Q: What are the two sequences?

A: The target, a bacterial RloB domain-containing protein: MTPRRIKPTRNTKTTILIVGEGPTDKAFLQYLKELYVARDFDCAVKVECGSGGSPCCVVQKAIRLRGSRAYDKCYVLFDADRPLETDYKLSDRMKKRPRVEILTATPCIEGLFLAILGHPGFSQASATSDNCKRDFHTEYISEEKKMDKRSYVAKFPKTMLDGRRAQVSELDLILKAMQV

The starting 73-residue minibinder: MEEAIRKAREIQQKFEALQKMLYYLELFLQLGNPNKEQVRITARNAHDIAKAIQKDLEELFELIKKSRGSSSA

Computed backbone of the complex, before any changes:
Amino acid sequence: MTPRRIKPTRNTKTTILIVGEGPTDKAFLQYLKELYVARDFDCAVKVECGSGGSPCCVVQKAIRLRGSRAYDKCYVLFDADRPLETDYKLSDRMKKRPRVEILTATPCIEGLFLAILGHPGFSQASATSDNCKRDFHTEYISEEKKMDKRSYVAKFPKTMLDGRRAQVSELDLILKAMQV
Amino acid sequence: MEEAIRKAREIQQKFEALQKMLYYLELFLQLGNPNKEQVRITARNAHDIAKAIQKDLEELFELIKKSRGSSSA
Repeated sequence: MTPRRIKPTRNTKTTILIVGEGPTDKAFLQYLKELYVARDFDCAVKVECGSGGSPCCVVQKAIRLRGSRAYDKCYVLFDADRPLETDYKLSDRMKKRPRVEILTATPCIEGLFLAILGHPGFSQASATSDNCKRDFHTEYISEEKKMDKRSYVAKFPKTMLDGRRAQVSELDLILKAMQV
Repeated sequence: MEEAIRKAREIQQKFEALQKMLYYLELFLQLGNPNKEQVRITARNAHDIAKAIQKDLEELFELIKKSRGSSSA
């Protein structure tokens, strides 16, 4: 029939867009990408964040970026304490291929961090965003360093992240979105 | 009494968090064909918050009984 045709492995690479709410989200997501998604991995991950940080602005940026490149998957990461208000027009745009899928950090990304770290006495269900931010930035990564992905190297080593995935479902889902 | 007021405020905050979880569940239905694992996590969070509220309500009732003082059992 046709001669042997070997498809280059690069042509099967899955391309993934993840848009966080703000620069802290981006710093952490970029750290996870560098830690887990090696250059020779069978997927490529692009991490972005919203300019203003509102959930609506994040979705609109994800839709715009989705339209400018051919991504296979598209995700947004929201703090769960900030509801996304939609109408039919926004919902219809989110449903176009690739669908904009929602990931959450509860109650906020600092709450997710505290859950990963096993912070003493911490419960995501009982925590407020203000307390999460205070505790995290007092005990682990200061406000001044929160946007620097290098700050996450010391506090979130890969062995910890690998060990905590089973206990912290939101972390597991983020890593699954990166195909890890 | 002040402890009871503080506990009531904590319950109110948790109830607001529960409403936000229910809002996200409605949003997933509105969007259709949701990521099932994300729906499960959001529902689990809502369930856990509701359990925390119930525990706090039990504690609130005990604080109210103590603040009234005498044995009105």

Q: Where do they meet?

A: Binder helix 1 lies along the target's Ala80 to Thr86 loop and reaches Met94 and Ile102. Helix 2 meets target Thr104, Thr106 and Leu173. All structures and binding effects here are computed, not measured.

Q: The first design is L31F. Binder Leu31, ending helix 1, rests against target Ser91 and Met94, and its backbone hydrogen-bonds to Arg99. What happens?

A: It is a predicted loss. No reliable binding arrangement emerges, so a poor fit for the rigid ring is only a guess.

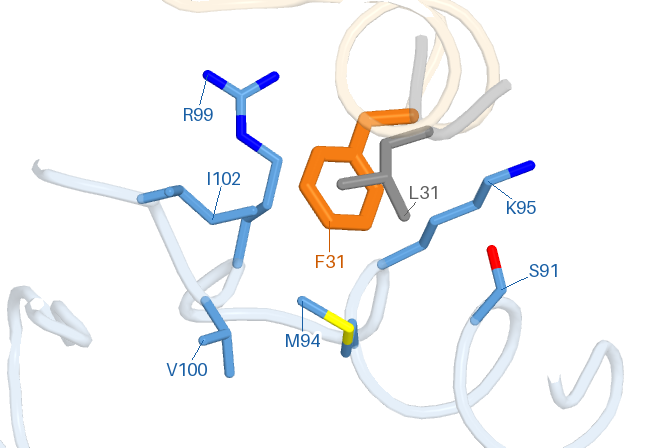
L31F near target Ser91, Met94 and Arg99, with the old side chain gray, the new one orange and target residues blue. Each close-up shows one of several predicted models, with close polar atoms joined by dashes; only those that persist from model to model count as bonds in the text.

Q: And L31Y, at the same spot?

A: It also comes out behind in the prediction. Tyrosine reaches target Met94, Lys95, Arg99 and the Val100 backbone, but binder Lys20 leaves target Asp81. Accommodating the ring seems to shift the helix.

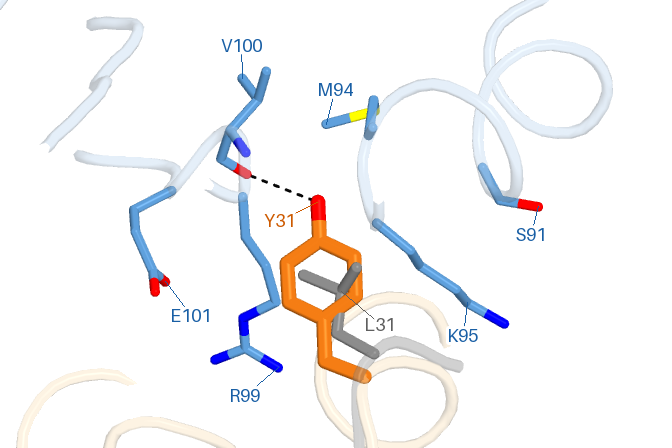
L31Y near target Met94, Lys95 and Val100, with the old binder laid onto the new pose.

Q: Binder Leu27, in helix 1, nestles among target Leu84, Thr86 and Ile102. What does L27M do?

A: It is predicted to impair binding. Methionine keeps those partners and adds Met94, but binder Tyr24 loses target Pro83. The longer, flexible chain may disturb neighboring packing.

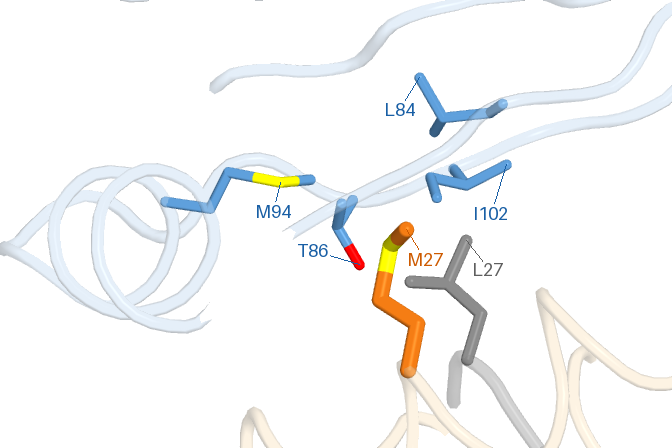
L27M among target Leu84, Thr86, Met94 and Ile102.

Q: Next are Q30E and I49T together. Binder Gln30 hydrogen-bonds to target Ser91 and, through its backbone, Lys95. Ile49, in helix 2, touches target Ala125.

A: The prediction is essentially unchanged, so the parent sequence stays. Glutamate preserves both bonds, while threonine trades nonpolar contact for a hydrogen bond to the Ala125 backbone.

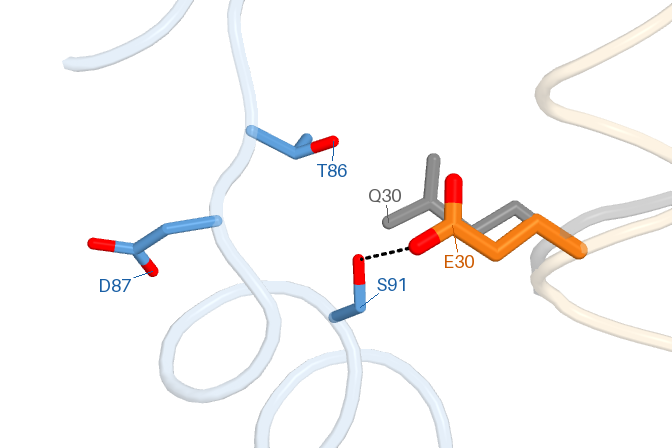
Q30E beside target Thr86, Asp87 and Ser91.

Q: What about I41N with D48R, in helix 2? Binder Ile41 lies against target Ser169 and Leu173, and Asp48 only grazes Ala125.

A: The predicted loss is large, with no dependable placement of the binder. Putting polar asparagine against Leu173 could be costly, but the charge reversal may matter too.

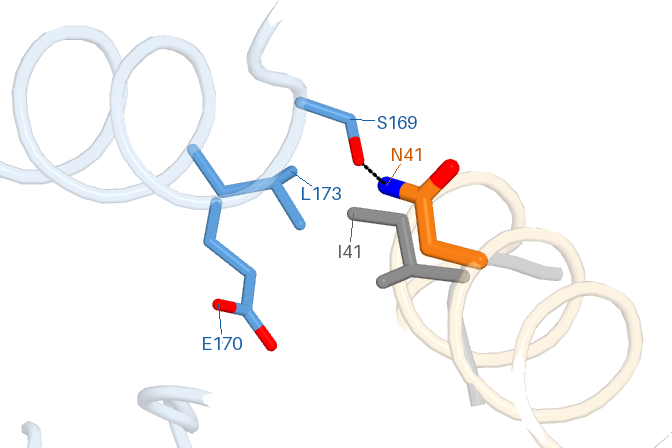
I41N near target Ser169, Glu170 and Leu173.

Q: How does L27V fare, where leucine meets target Leu84, Thr86 and Ile102?

A: It falls behind in the prediction. Valine hardly reaches those residues, and it suits helices less well. With methionine also losing, this hollow seems to favor leucine's length and shape.

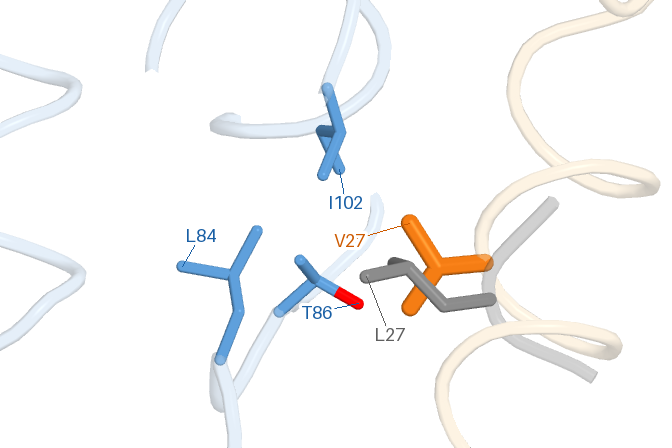
L27V facing target Leu84, Thr86 and Ile102.

Q: N33L changes the loop between the binder's helices, where Asn33 just brushes target Arg99. The result?

A: A predicted gain, and this design becomes the parent sequence. Leucine makes no lasting target contact, but binder Tyr24 gains target Ile102, and Gln38 engages Thr104 more closely. The effect is probably indirect, perhaps through the loop's positioning of the helices.

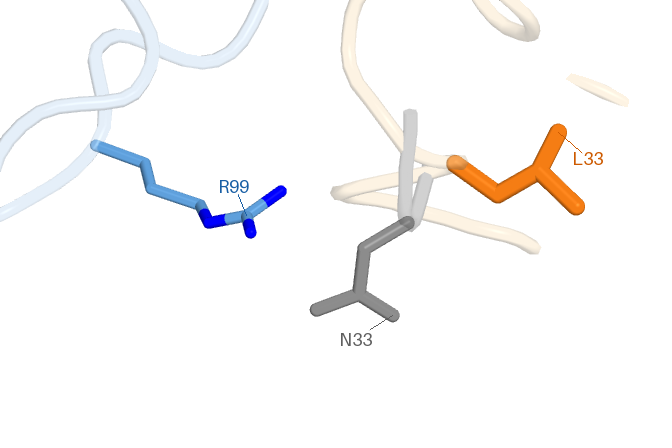
N33L near target Arg99.

Q: Binder Tyr24, in helix 1, now contacts target Phe78, Ala80, Pro83 and Ile102, and hydrogen-bonds to the Arg82 and Leu84 backbones. What does Y24H do?

A: The swap is predicted to impair binding. Histidine retains the hydrogen bonds but loses Phe78 and Ile102, suggesting that reaching these hydrophobic residues matters.

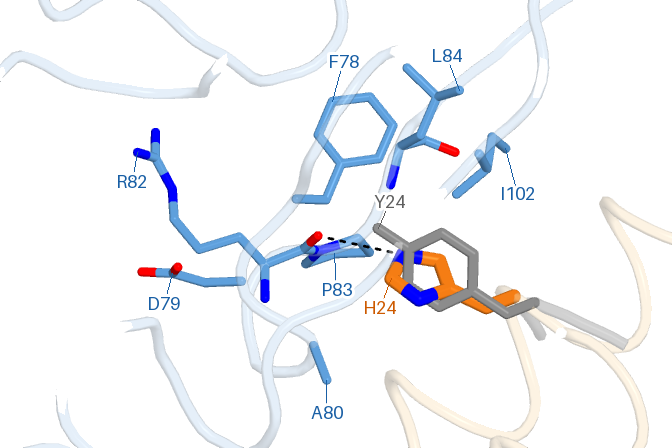
Y24H among target Phe78, Ala80, Pro83 and Ile102.

Q: And Y24W, in that pocket, with Q30E? Binder Gln30 now only skims target Thr86, Ser91 and Lys95.

A: The pair comes out ahead in the prediction, and both swaps join the parent sequence. Tryptophan keeps tyrosine's packing partners, adds Leu84 and hydrogen-bonds to the Ala80 backbone instead. Glu30's backbone bonds to target Lys95. Fuller pocket filling is a plausible reason, though neither swap appears alone.

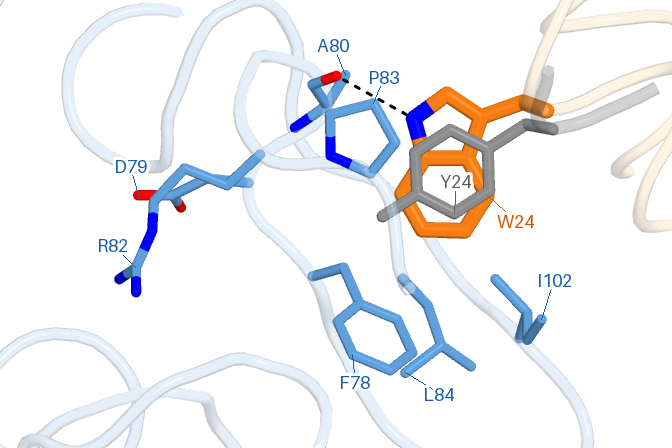
Y24W among target Phe78, Ala80, Leu84 and Ile102.

Q: Next comes M21Y with I49T. Binder Met21, in helix 1, touches target Ala80, and Ile49 touches Ala125.

A: Together they give a predicted loss. Tyrosine leaves Ala80 for Thr106 and Ala125, and both new residues hydrogen-bond to the Ala125 backbone. Those bonds may not repay the lost nonpolar contacts, but the swaps cannot be separated.

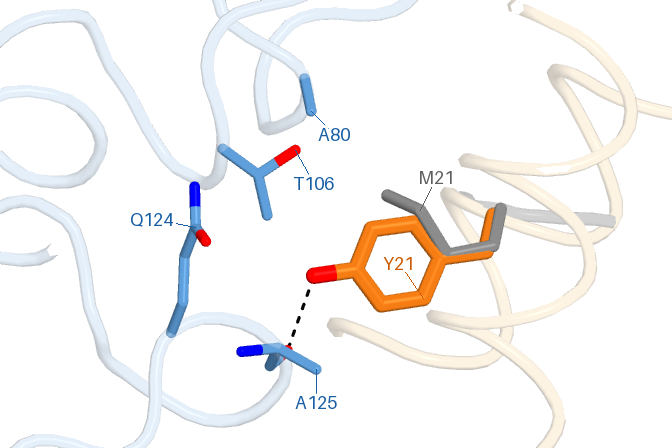
M21Y near target Ala80, Thr106 and Ala125.

Q: What of W24Y with L31F? Binder Trp24 fills the pocket by target Phe78 and Ile102, while Leu31 meets Ser91 and Met94.

A: This design lands far behind in the prediction, without a trustworthy pose. It combines a smaller pocket residue with a previously unfavorable swap, and both may contribute.

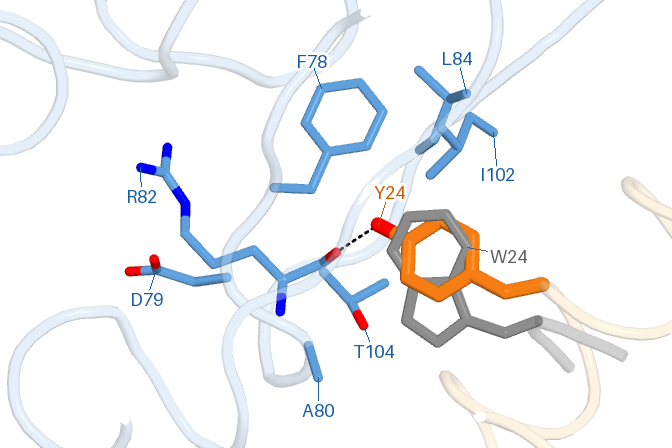
W24Y near target Phe78, Ala80 and Ile102.

Q: How about M21F with Q38L? Binder Met21 touches target Ala80. Gln38, in helix 2, contacts target Ile102, Leu103 and Leu173, and hydrogen-bonds to Thr104's side chain and backbone.

A: They are predicted to impair binding severely. Leucine keeps much of the packing but cannot form those bonds, and phenylalanine leaves Ala80 for Thr106 and Ala125. Stranding Thr104's polar groups is a likely cost, although either swap could be responsible.

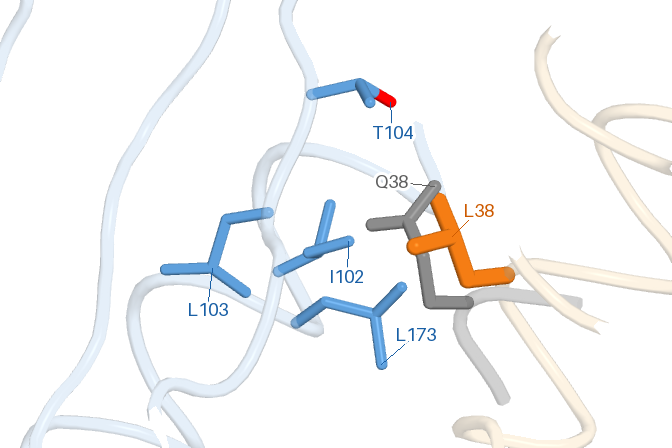
Q38L against target Ile102, Leu103, Thr104 and Leu173.

Q: What does L31F alone do in this parent sequence, where leucine still meets target Ser91 and Met94?

A: It brings a predicted loss again. The ring turns from Met94 toward Thr86, Asp87 and Tyr88. As with tyrosine, it seems unable to sit where leucine does.

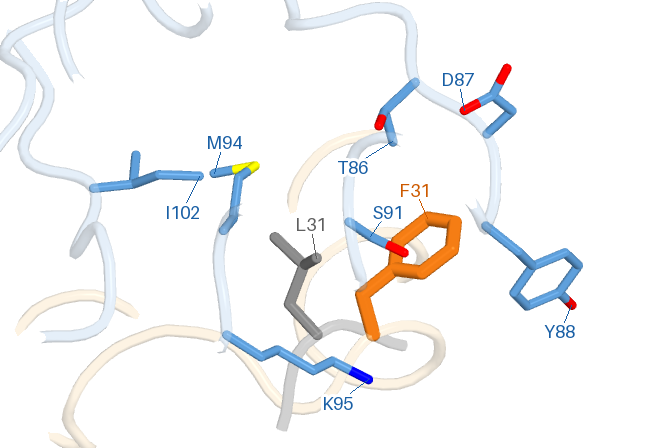
L31F near target Thr86, Tyr88, Ser91 and Met94.

Q: And N35P with N45Q? The binder's loop residue Asn35 lightly contacts target Glu101, Leu103 and Leu173, while Asn45, in helix 2, hydrogen-bonds to Thr106.

A: The prediction puts this design behind. Proline settles against Glu101 and Leu173, and glutamine keeps Thr106 while adding a bond to Glu170. Binder Pro34 loses target Arg99 and Gln38 loses Ile102, but the contacts give no clear explanation.

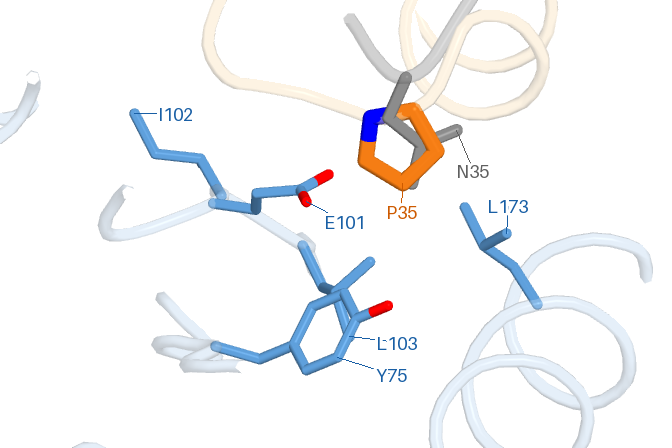
N35P beside target Glu101, Leu103 and Leu173.

Q: Binder Lys20, in helix 1, lies along target Asp81 and Pro83 and hydrogen-bonds to the Asp81 backbone. What does K20Q do?

A: It is a predicted loss. Glutamine keeps the packing but drops the bond, and binder Trp24 loses target Ala80 and Pro83. Lysine's reach and positive charge may help hold this acidic loop.

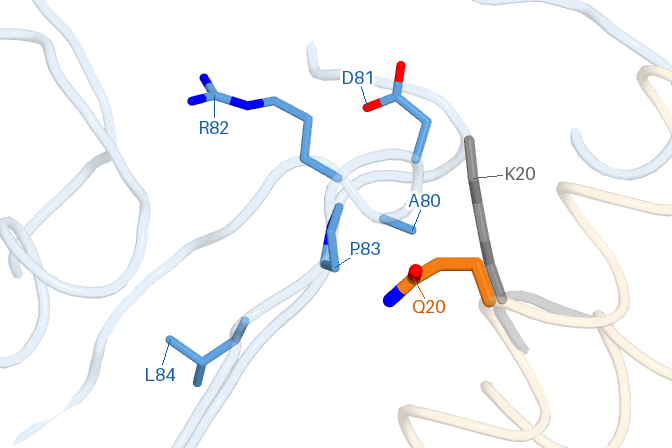
K20Q beside target Asp81 and Pro83.

Q: Which design is best overall?

A: The one carrying Y24W, Q30E and N33L, far ahead of the start in the prediction and with a confidently modelled interface: MEEAIRKAREIQQKFEALQKMLYWLELFLELGLPNKEQVRITARNAHDIAKAIQKDLEELFELIKKSRGSSSA

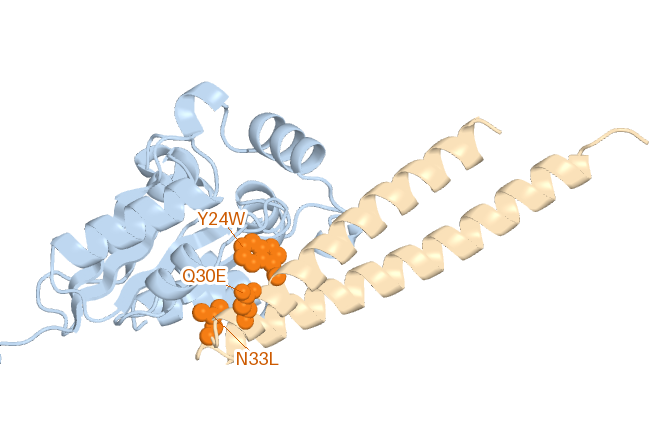
The final complex, with the target pale blue, the binder pale orange and the changed side chains as orange spheres.

Q: What does this target want from a binder?

A: The predictions favor a hydrophobic face on helix 1: a large aromatic at 24 reaching target Phe78 and Ile102, with leucines at 27 and 31. Lys20 supplies a hydrogen bond to the target loop, and Leu33 appears to help indirectly. On evidence from paired swaps only, they also favor Glu30 alongside Trp24, Met21 against target Ala80, Gln38 bonding to Thr104 and Ile41 against Leu173.

They disfavor rings at 31, histidine at 24, methionine or valine at 27, glutamine at 20 and, less certainly, rings at 21. Extra contacts alone do not ensure a predicted gain, especially when existing ones are displaced.